# Side-chain swaps in a nanobody against a Peptoniphilus Panacea domain-containing protein

A phenylalanine on a helix, surrounded by leucine, isoleucine and methionine side chains, marked the modelled nanobody site on this Panacea domain-containing protein from Peptoniphilus. All structures and binding outcomes here were computed, and none was measured.

Target sequence: MYSIYDINVYIINYAFETNRSVTNLKLQKVLYFLYGFYYAITKKELFDENFEAWAYGPVVRKSYINYSMYGAEIIPPHNNYLDLLFDKNSKYSSESNVEYFNTIFEEKSKKTIDDILDLMLNISTMKLVDLSHDKGGPWYKSYEKGNKKAINKCLILNYFGSMSERTIE

Starting nanobody: QVQLQESGGGLVQSGGSLRLSCAASRNTFKIHFMGWYRQAPGNQRELVASILLMRFLIYVDSVKGRFTISRDIAENTVYLQMNSLNPEDTAVYYCKGGYISNGYLESYWGKGTQVTVSS

Backbone model:
């Protein structure tokens, strides 16, 4: 399992390095699908934090709050979350980003994450929201208007895990 | 090692149709996505259409309603049916396939096939 802080930073920086943009809303949808597909492929959870069912799909509350200062604006690349908060003179370094995440991810795990991200980041935010609302899916089963209810982790793991075990028609 | 072979490209008049194929050289377990990308001269390679986890069909807005991605499971082949082609669809089209190997996703690109749409 990885730190949600590292995963957030990795997603945002990966987007920047591949000429894509990430808002807080898009970050939350990408987190959900990355978590789900990573589990479907590896049978391992990407991080320990839970998702909540918000109006625009699943959200990790801690992750959302951490980037709430950007509102609906694009989140800039950053070396780590603390630098973003406290060191306005810190400059994002692509070289430092690569070096750090090579110490965090095993090569095969990183390649798996990158392939999922490349696909997810090419999908519009609202399409990702629509996909997260899938009838019978974890969000759909948990959502209550105005309630921001926690999504049972087993719903997420079973939903994505069952996809990887389907035989081809 | 998996090899991907594209075919079906060529020259077609505006308003015409083409069907692209992408065949994998080996039967693989649990293919999780296959997709079509394209690259026009001077541009980055961009997603066109994808089948995600054998279930989610994803199309970029510029091709929605005109292109259809499909799969022949028996032949381990992915197709892109391209209708109502226009000159802006001119590009090299690439297949990308992803499959699970030892609990990791391994992905490969095809060599590409040229599609040219004349006005």
């Amino acid at each position: 399992m990885y730190s949600i802080y590292d995963i957030n930073v990795y997603i945002i920086n990966y987007a920047f390095e591949t000429n894509r943009s990430v808002t807080n809303l898009k970050l939350q949808k990408v987190l959900y699908f990355l978590y789900g597909f990573y589990y479907a492929i590896t049978k391992k959870e990407l991080f320990d934090e839970n998702f909540e069912a918000w109006a625009y799909g699943p959200v990790v509350r801690k992750s959302y709050i951490n980037y709430s200062m950007y509102g609906a604006e694009i989140i800039p690349p950053h070396n780590n979350y603390l630098d973003l908060l406290f060191d306005k003179n810190s400059k994002y370094s692509s070289e430092s980003n690569v070096e750090y995440f090579n110490t965090i991810f095993e090569e095969k795990s990183k390649k798996t994450i990158d392939d999922i991200l490349d696909l997810m980041l090419n999908i519009s935010t609202m399409k990702l929201v629509d996909l997260s609302h899938d009838k019978g899916g974890p969000w759909y089963k948990s959502y209550e208007k105005g309630n921001k209810k926690a999504i049972n982790k087993c719903l997420i793991l079973n939903y994505f895990g069952s996809m990887s075990e389907r035989t081809i028609e | 090692q998996v090899q991907l072979q594209e075919s079906g490209g060529g020259l077609v008049q505006s308003g015409g149709s083409l069907r692209l194929s992408c065949a994998a050289s080996r039967n693989t377990f649990k293919i999780h996505f296959m997709g079509w990308y394209r690259q026009a001269p001077g541009n980055q390679r961009e997603l066109v259409a994808s089948i995600l986890l054998m279930r989610f069909l994803i199309y970029v807005d510029s091709v929605k309603g005109r292109f259809t991605i499909s799969r022949d499971i028996a032949e381990n082949t992915v197709y892109l049916q391209m209708n109502s082609l226009n000159p802006e669809d001119t590009a090299v089209y690439y297949c990308k396939g992803g499959y699970i190997s030892n609990g990791y996703l391994e992905s490969y690109w095809g060599k590409g096939t040229q599609v040219t749409v004349s006005s």

Numbering runs sequentially along each chain and follows no antibody scheme. A script chose the swaps and applied them to the best design so far, called the parent.

## Trial 1: Phe33→Ser

Against the target, Phe33→Ser made for an essentially unchanged binder in the prediction. Neither side chain at this CDR1 position held a steady target contact, which probably explains why losing the ring mattered little at this stage. The starting design remained the parent.

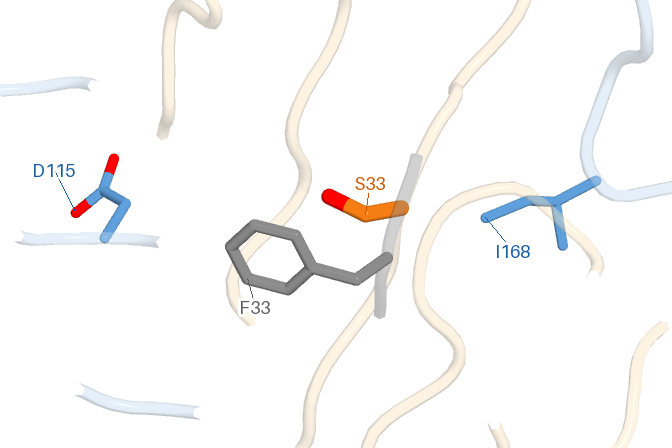
Phe33→Ser, with the old side chain in gray, the new one in orange, and target Asp115 and Ile168 in blue. These views use one predicted model apiece and draw its polar contacts as dashes; the discussion ignores those that don't recur across predictions.

## Trial 2: Arg55→Leu + Tyr104→Ser

By the model's reckoning, Arg55→Leu + Tyr104→Ser gave a far weaker binder than the parent. In CDR2, Arg55 had formed a salt bridge with target Asp134 and leaned on Met163, while Tyr104 in CDR3 had covered target Lys108 and Ser109. The variant could not be placed reliably and was dropped. Losing the charge, the ring or both could have been responsible.

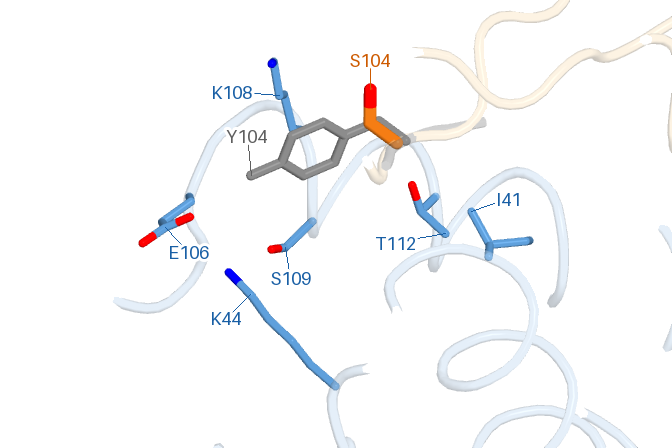
Tyr104→Ser near target Lys108, Ser109 and Thr112.

## Trial 3: Leu105→Phe

The Leu105→Phe variant was predicted to perform far worse than the parent. This CDR3 leucine had nestled against target Ile41, Thr112 and Asp115, with a backbone hydrogen bond to Thr112. No convincing complex emerged with phenylalanine, perhaps because a rigid ring could not fit where the backbone lay so close to the helix. Leucine stayed.

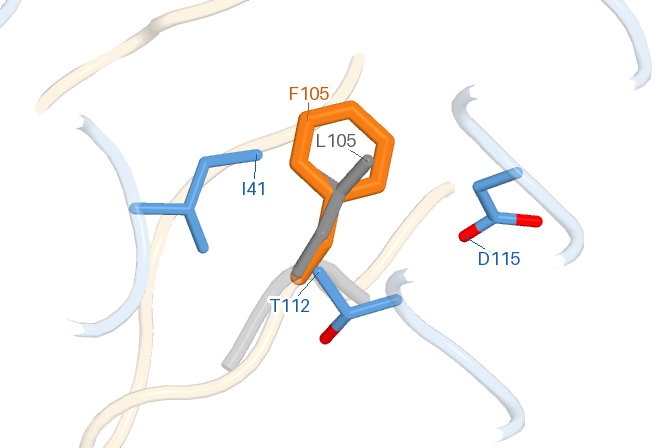
Leu105→Phe beside target Ile41, Thr112 and Asp115.

## Trial 4: Lys96→Val

What Lys96→Val did to predicted binding was reduce it sharply. Lys96, at the base of CDR3, had made a salt bridge with target Asp115. Valine has neither the charge nor the reach for that, a plausible reason why the model found no dependable binding arrangement. The swap was discarded.

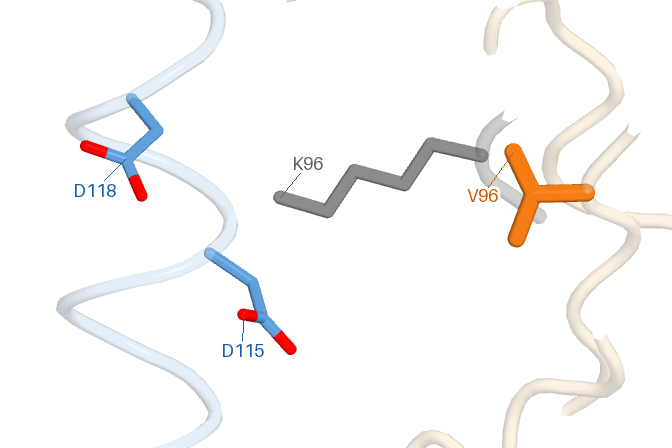
Lys96→Val with target Asp115 and Asp118.

## Trial 5: Ser107→Thr

Ser107→Thr made for about the same predicted binding as the parent. Serine in CDR3 had hydrogen-bonded to target Lys111 and Asp115, whereas threonine kept only the bond to Lys111. Retaining a small side chain with a hydroxyl was apparently enough, but the swap was not carried forward.

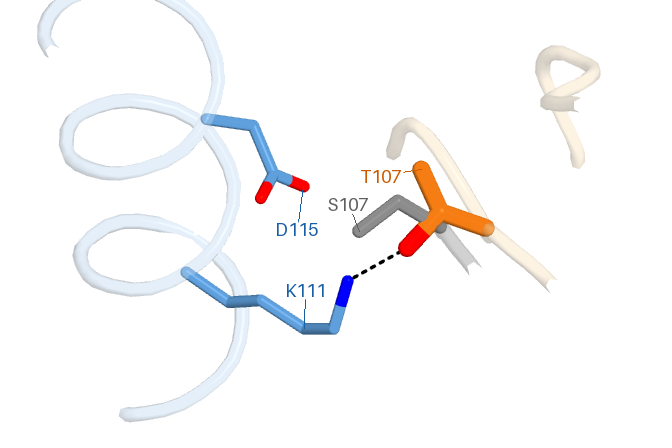
Ser107→Thr near target Lys111 and Asp115.

## Trial 6: Gly103→Ile

The model judged the Gly103→Ile variant a much weaker binder than the parent. Gly103 in CDR3 had only grazed target Ile41 and Thr42, and the variant had no trustworthy placement, so contacts explain little. The loop may have needed glycine's small size or its unusual backbone freedom. Glycine was retained.

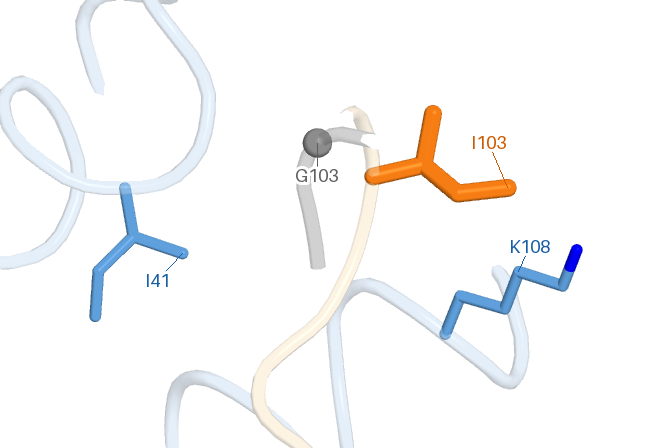
Gly103→Ile with target Ile41 and Lys108.

## Trial 7: Ile58→Glu

Against the target, Ile58→Glu performed worse than the parent in the calculation. Both side chains at this CDR2 position rested on target Ile123, although elsewhere binder Ile73 lost contact with target Ile168. The likely cost was putting a carboxylate, which prefers water, against a nonpolar surface. The parent stood.

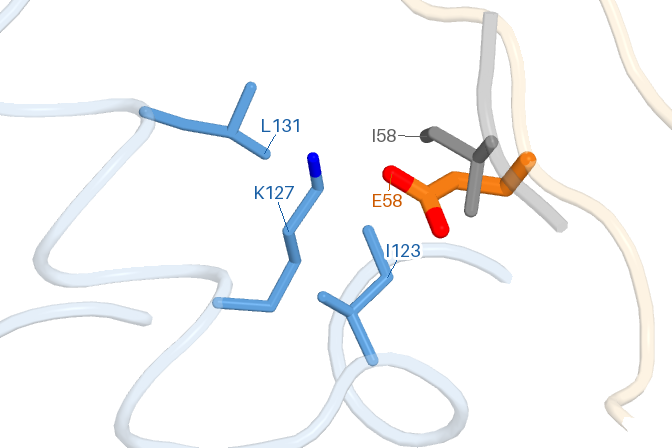
Ile58→Glu beside target Ile123, Lys127 and Leu131.

## Trial 8: Leu53→Met

Relative to the parent, Leu53→Met improved predicted binding. Leucine in CDR2 had touched target Phe37 and Met163, and methionine kept both while reaching Ser164. Binder Phe33 also settled against target Phe37 and Ile41, and binder Phe56 met the target's own Phe33. The flexible, unbranched chain may have let these neighbours fit more closely. This variant became the parent.

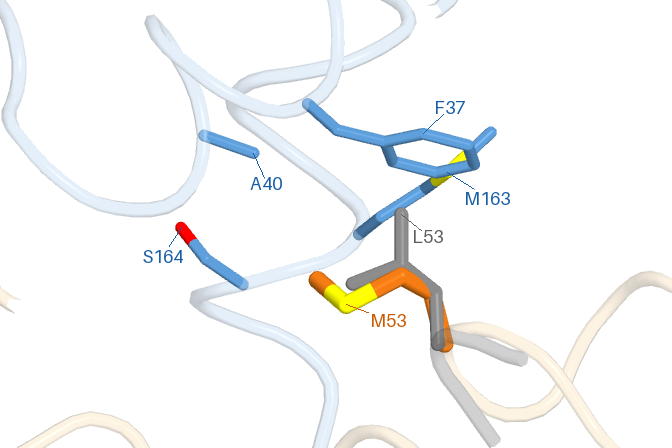
Leu53→Met among target Phe37, Ala40, Met163 and Ser164.

## Trial 9: Lys96→Pro + Leu105→Tyr

Lys96→Pro + Leu105→Tyr made for a far worse predicted binder. In this parent, Lys96 only brushed target Asp115, while Leu105 still sat against target Ile41, Thr112 and Asp115. The variant gave no credible complex and was dropped. Proline could have distorted CDR3 and tyrosine could have crowded the helix, but their effects cannot be separated.

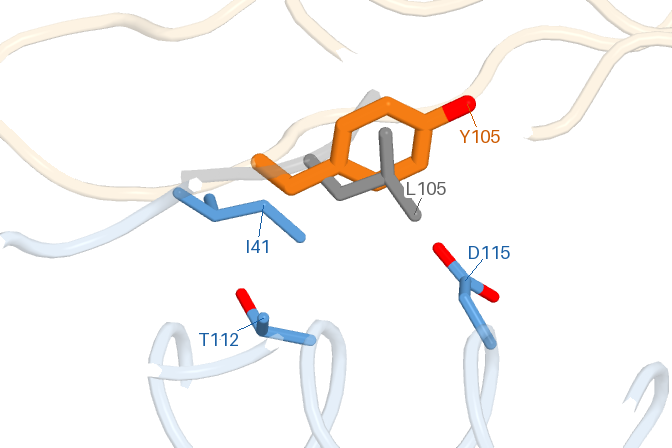
Leu105→Tyr beside target Ile41, Thr112 and Asp115.

## Trial 10: Leu52→Ile

By the model's estimate, the Leu52→Ile variant was a stronger binder than the parent. Both isomers at this CDR2 position contacted target Phe37 and Leu119, and binder Leu47 in the framework regained its contact with Leu119. Moving the branch point probably refined the fit without changing the chemistry. Ile52 was carried forward with Met53.

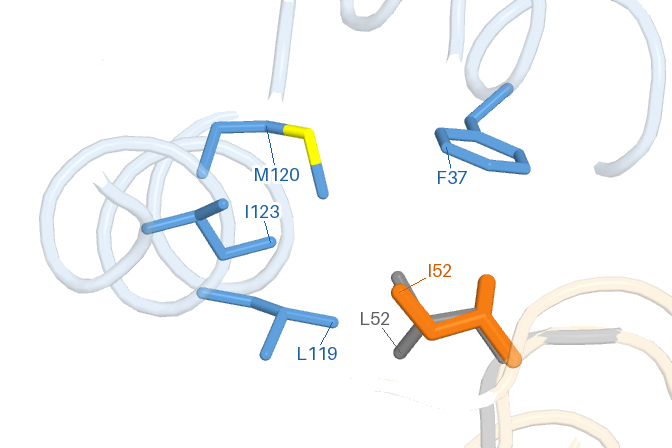
Leu52→Ile among target Phe37, Leu119, Met120 and Ile123.

## Trial 11: Lys30→Phe + Ile58→Val

The Lys30→Phe + Ile58→Val variant performed better than the parent in the model. Lys30 in CDR1 had scarcely reached target Thr167, whereas phenylalanine lay against target Arg166. Val58 kept isoleucine's contact with target Ile123 but gave up Leu131, and binder Ile100 picked up target Ser164.

An aromatic ring plausibly suits an arginine neighbour better than another positive charge does, but neither swap was tested alone. Both entered the new parent.

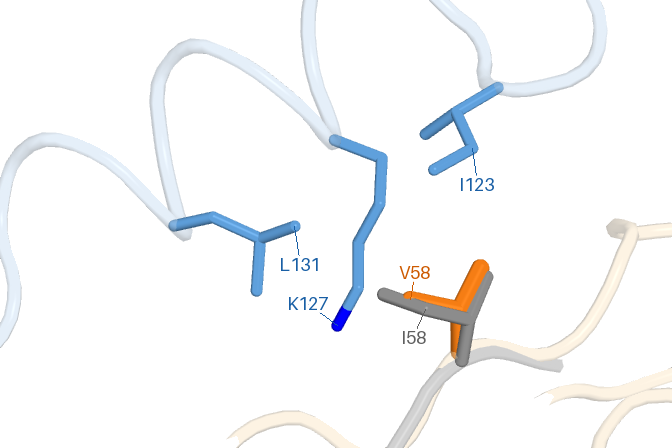
Ile58→Val near target Ile123, Lys127 and Leu131.

## Trial 12: Met54→Lys

Met54→Lys did essentially nothing to computed binding. In this parent, Met54 in CDR2 had no lasting target contact. Lysine hydrogen-bonded to the backbone of target Ser162 and touched Met163, but binder Phe56 lost target Tyr159 and binder Ile100 lost target Ser164. The gains and losses may have cancelled, and methionine stayed.

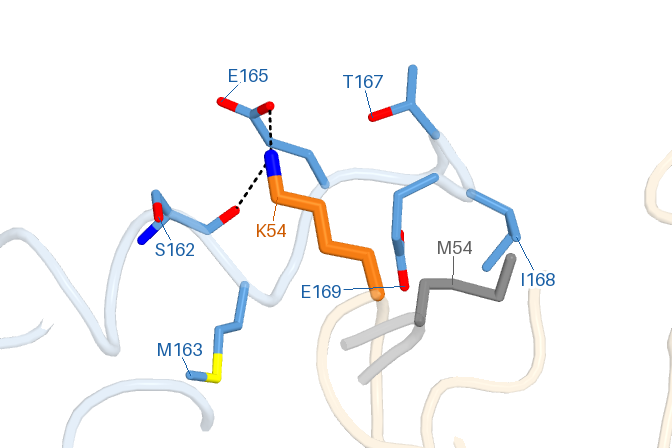
Met54→Lys with target Ser162, Met163 and Glu165.

## Trial 13: Gly98→Leu

Against the target, Gly98→Leu made for a much poorer binder in the prediction. Gly98 in CDR3 had no steady target partner, and the variant could not be positioned with confidence, so contacts do not explain the drop. A bulky side chain may have disrupted the loop's shape. The swap was rejected.

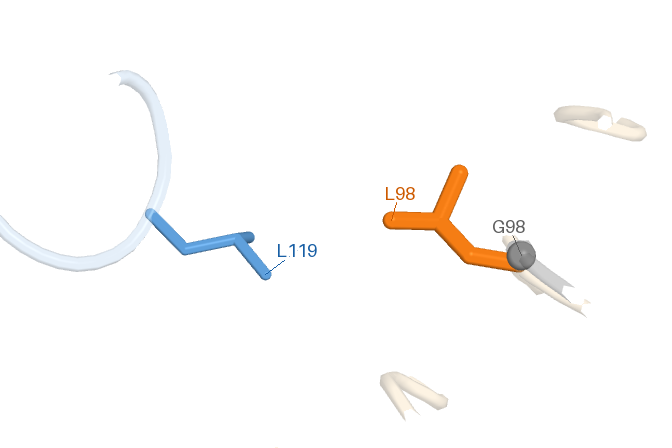
Gly98→Leu near target Leu119.

## Trial 14: Leu57→Ile

As the model saw it, the Leu57→Ile variant was about as good a binder as the parent. Either side chain at this CDR2 position merely skimmed target Lys127, so there was presumably little fit to gain or lose. Leucine was kept.

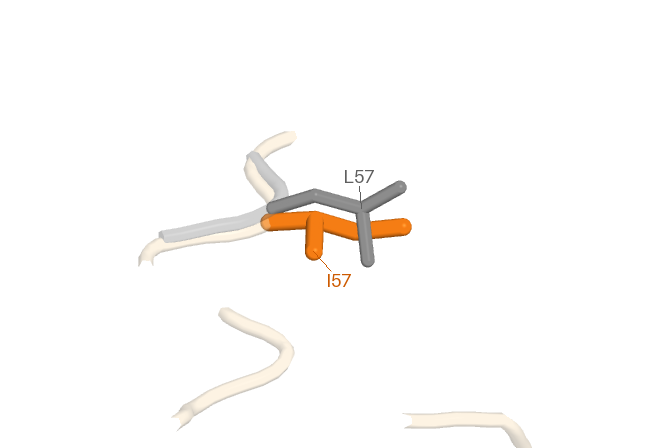
Leu57→Ile, with no target residue close enough to be drawn.

## Trial 15: Phe30→Tyr

Phe30→Tyr was predicted to perform on par with the parent. Phenylalanine had rested on target Arg166, while tyrosine made only a glancing contact with target Thr167. This suggests that the arginine contact was dispensable, and it cautions against crediting that contact for the gain in trial 11. Phe30 remained.

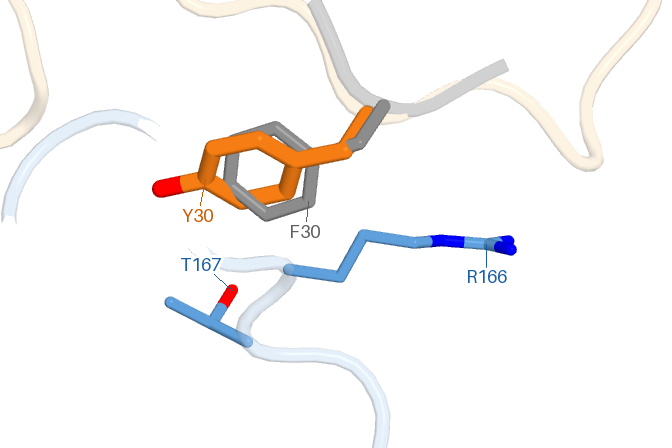
Phe30→Tyr beside target Arg166 and Thr167.

## Trial 16: Tyr104→Glu

The effect of Tyr104→Glu on modelled binding was to reduce it. Glutamate stayed against target Lys108 and formed a salt bridge with it, but lost Ser109. Next door, binder Leu105 gave up its packing and backbone hydrogen bond with target Thr112, bonding to Lys111 instead, and binder Ser107 lost its bond to target Asp115. The new charge pair apparently did not repay this rearrangement of CDR3, and tyrosine stayed.

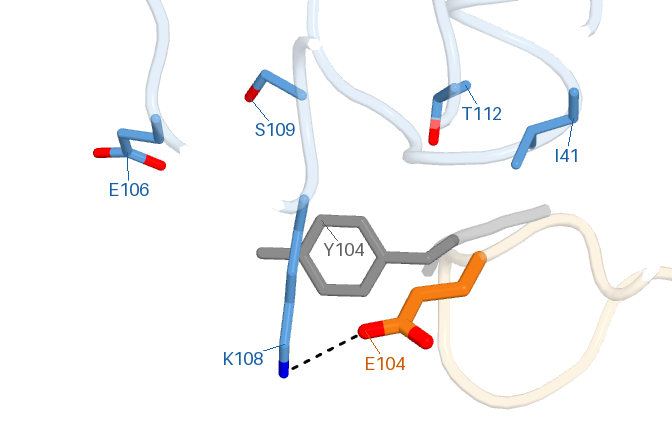
Tyr104→Glu near target Lys108, Ser109 and Thr112.

## Trial 17: Arg55→Asn

Arg55→Asn made for a far weaker predicted binder. Arginine had paired with target Asp134 while lying along Tyr159 and Met163. The short, neutral asparagine hardly reached Met163, and binder His32 also lost its hold on target Ser164. Arginine's charge and length probably both mattered, a reading consistent with trial 2. The parent was unchanged.

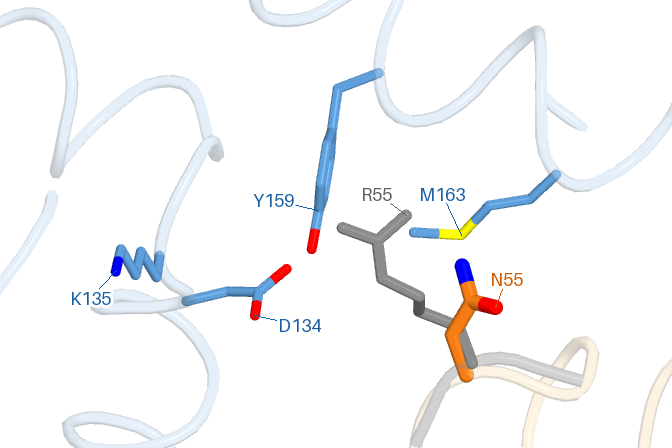
Arg55→Asn with target Asp134, Lys135, Tyr159 and Met163.

## Trial 18: Met54→Asp

By the model's reckoning, the Met54→Asp variant bound about as well as the parent. Where methionine had no stable partner, aspartate made a salt bridge with target Arg166, but binder His32 lost its contacts with target Ser164. With neither charge helping, position 54 appeared tolerant. The swap was not adopted.

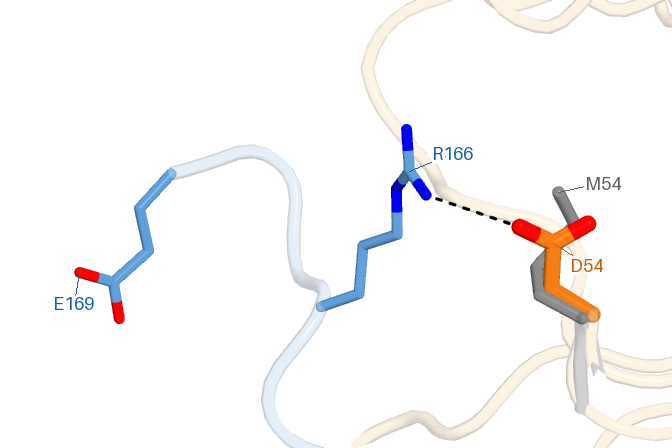
Met54→Asp near target Arg166 and Glu169.

## The final design: Lys30→Phe + Leu52→Ile + Leu53→Met + Ile58→Val

The best design came from trial 11. It was predicted to bind far better than the starting nanobody, and its interface was modelled with confidence.

Final sequence: QVQLQESGGGLVQSGGSLRLSCAASRNTFFIHFMGWYRQAPGNQRELVASIIMMRFLVYVDSVKGRFTISRDIAENTVYLQMNSLNPEDTAVYYCKGGYISNGYLESYWGKGTQVTVSS

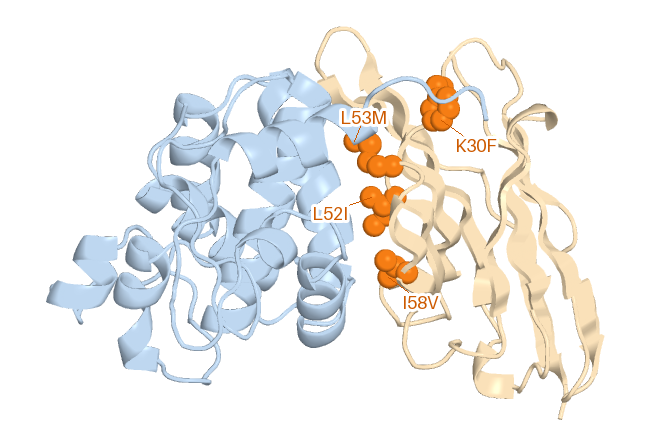
The whole final complex, with the target in pale blue, the binder in pale orange and the side chains that differ from the start as orange spheres.

## What this target wants from a binder

The predictions favored closely fitted nonpolar side chains over target Phe37, Leu119, Ile123 and Met163. Binder Phe33, Leu47, Ile52, Met53, Phe56 and Val58 covered this patch, and the gains traceable to single swaps were modest changes of shape at 52 and 53. Phe30 and Val58 were supported only as a pair.

Around that patch, the predictions favored long, positive side chains at binder 55 and 96, facing target Asp134 and Asp115 respectively. In CDR3 they preferred tyrosine at 104 and leucine at 105, and accepted serine or threonine at 107.

The swaps to avoid, by the same predictions, were bulky replacements for binder Gly98 or Gly103, an aromatic ring at 105, glutamate at 58 or 104, and short, neutral residues at 55 or 96. Binder positions 54 and 57 tolerated the swaps tried, and a new salt bridge at 54 or 104 was not enough to improve computed binding.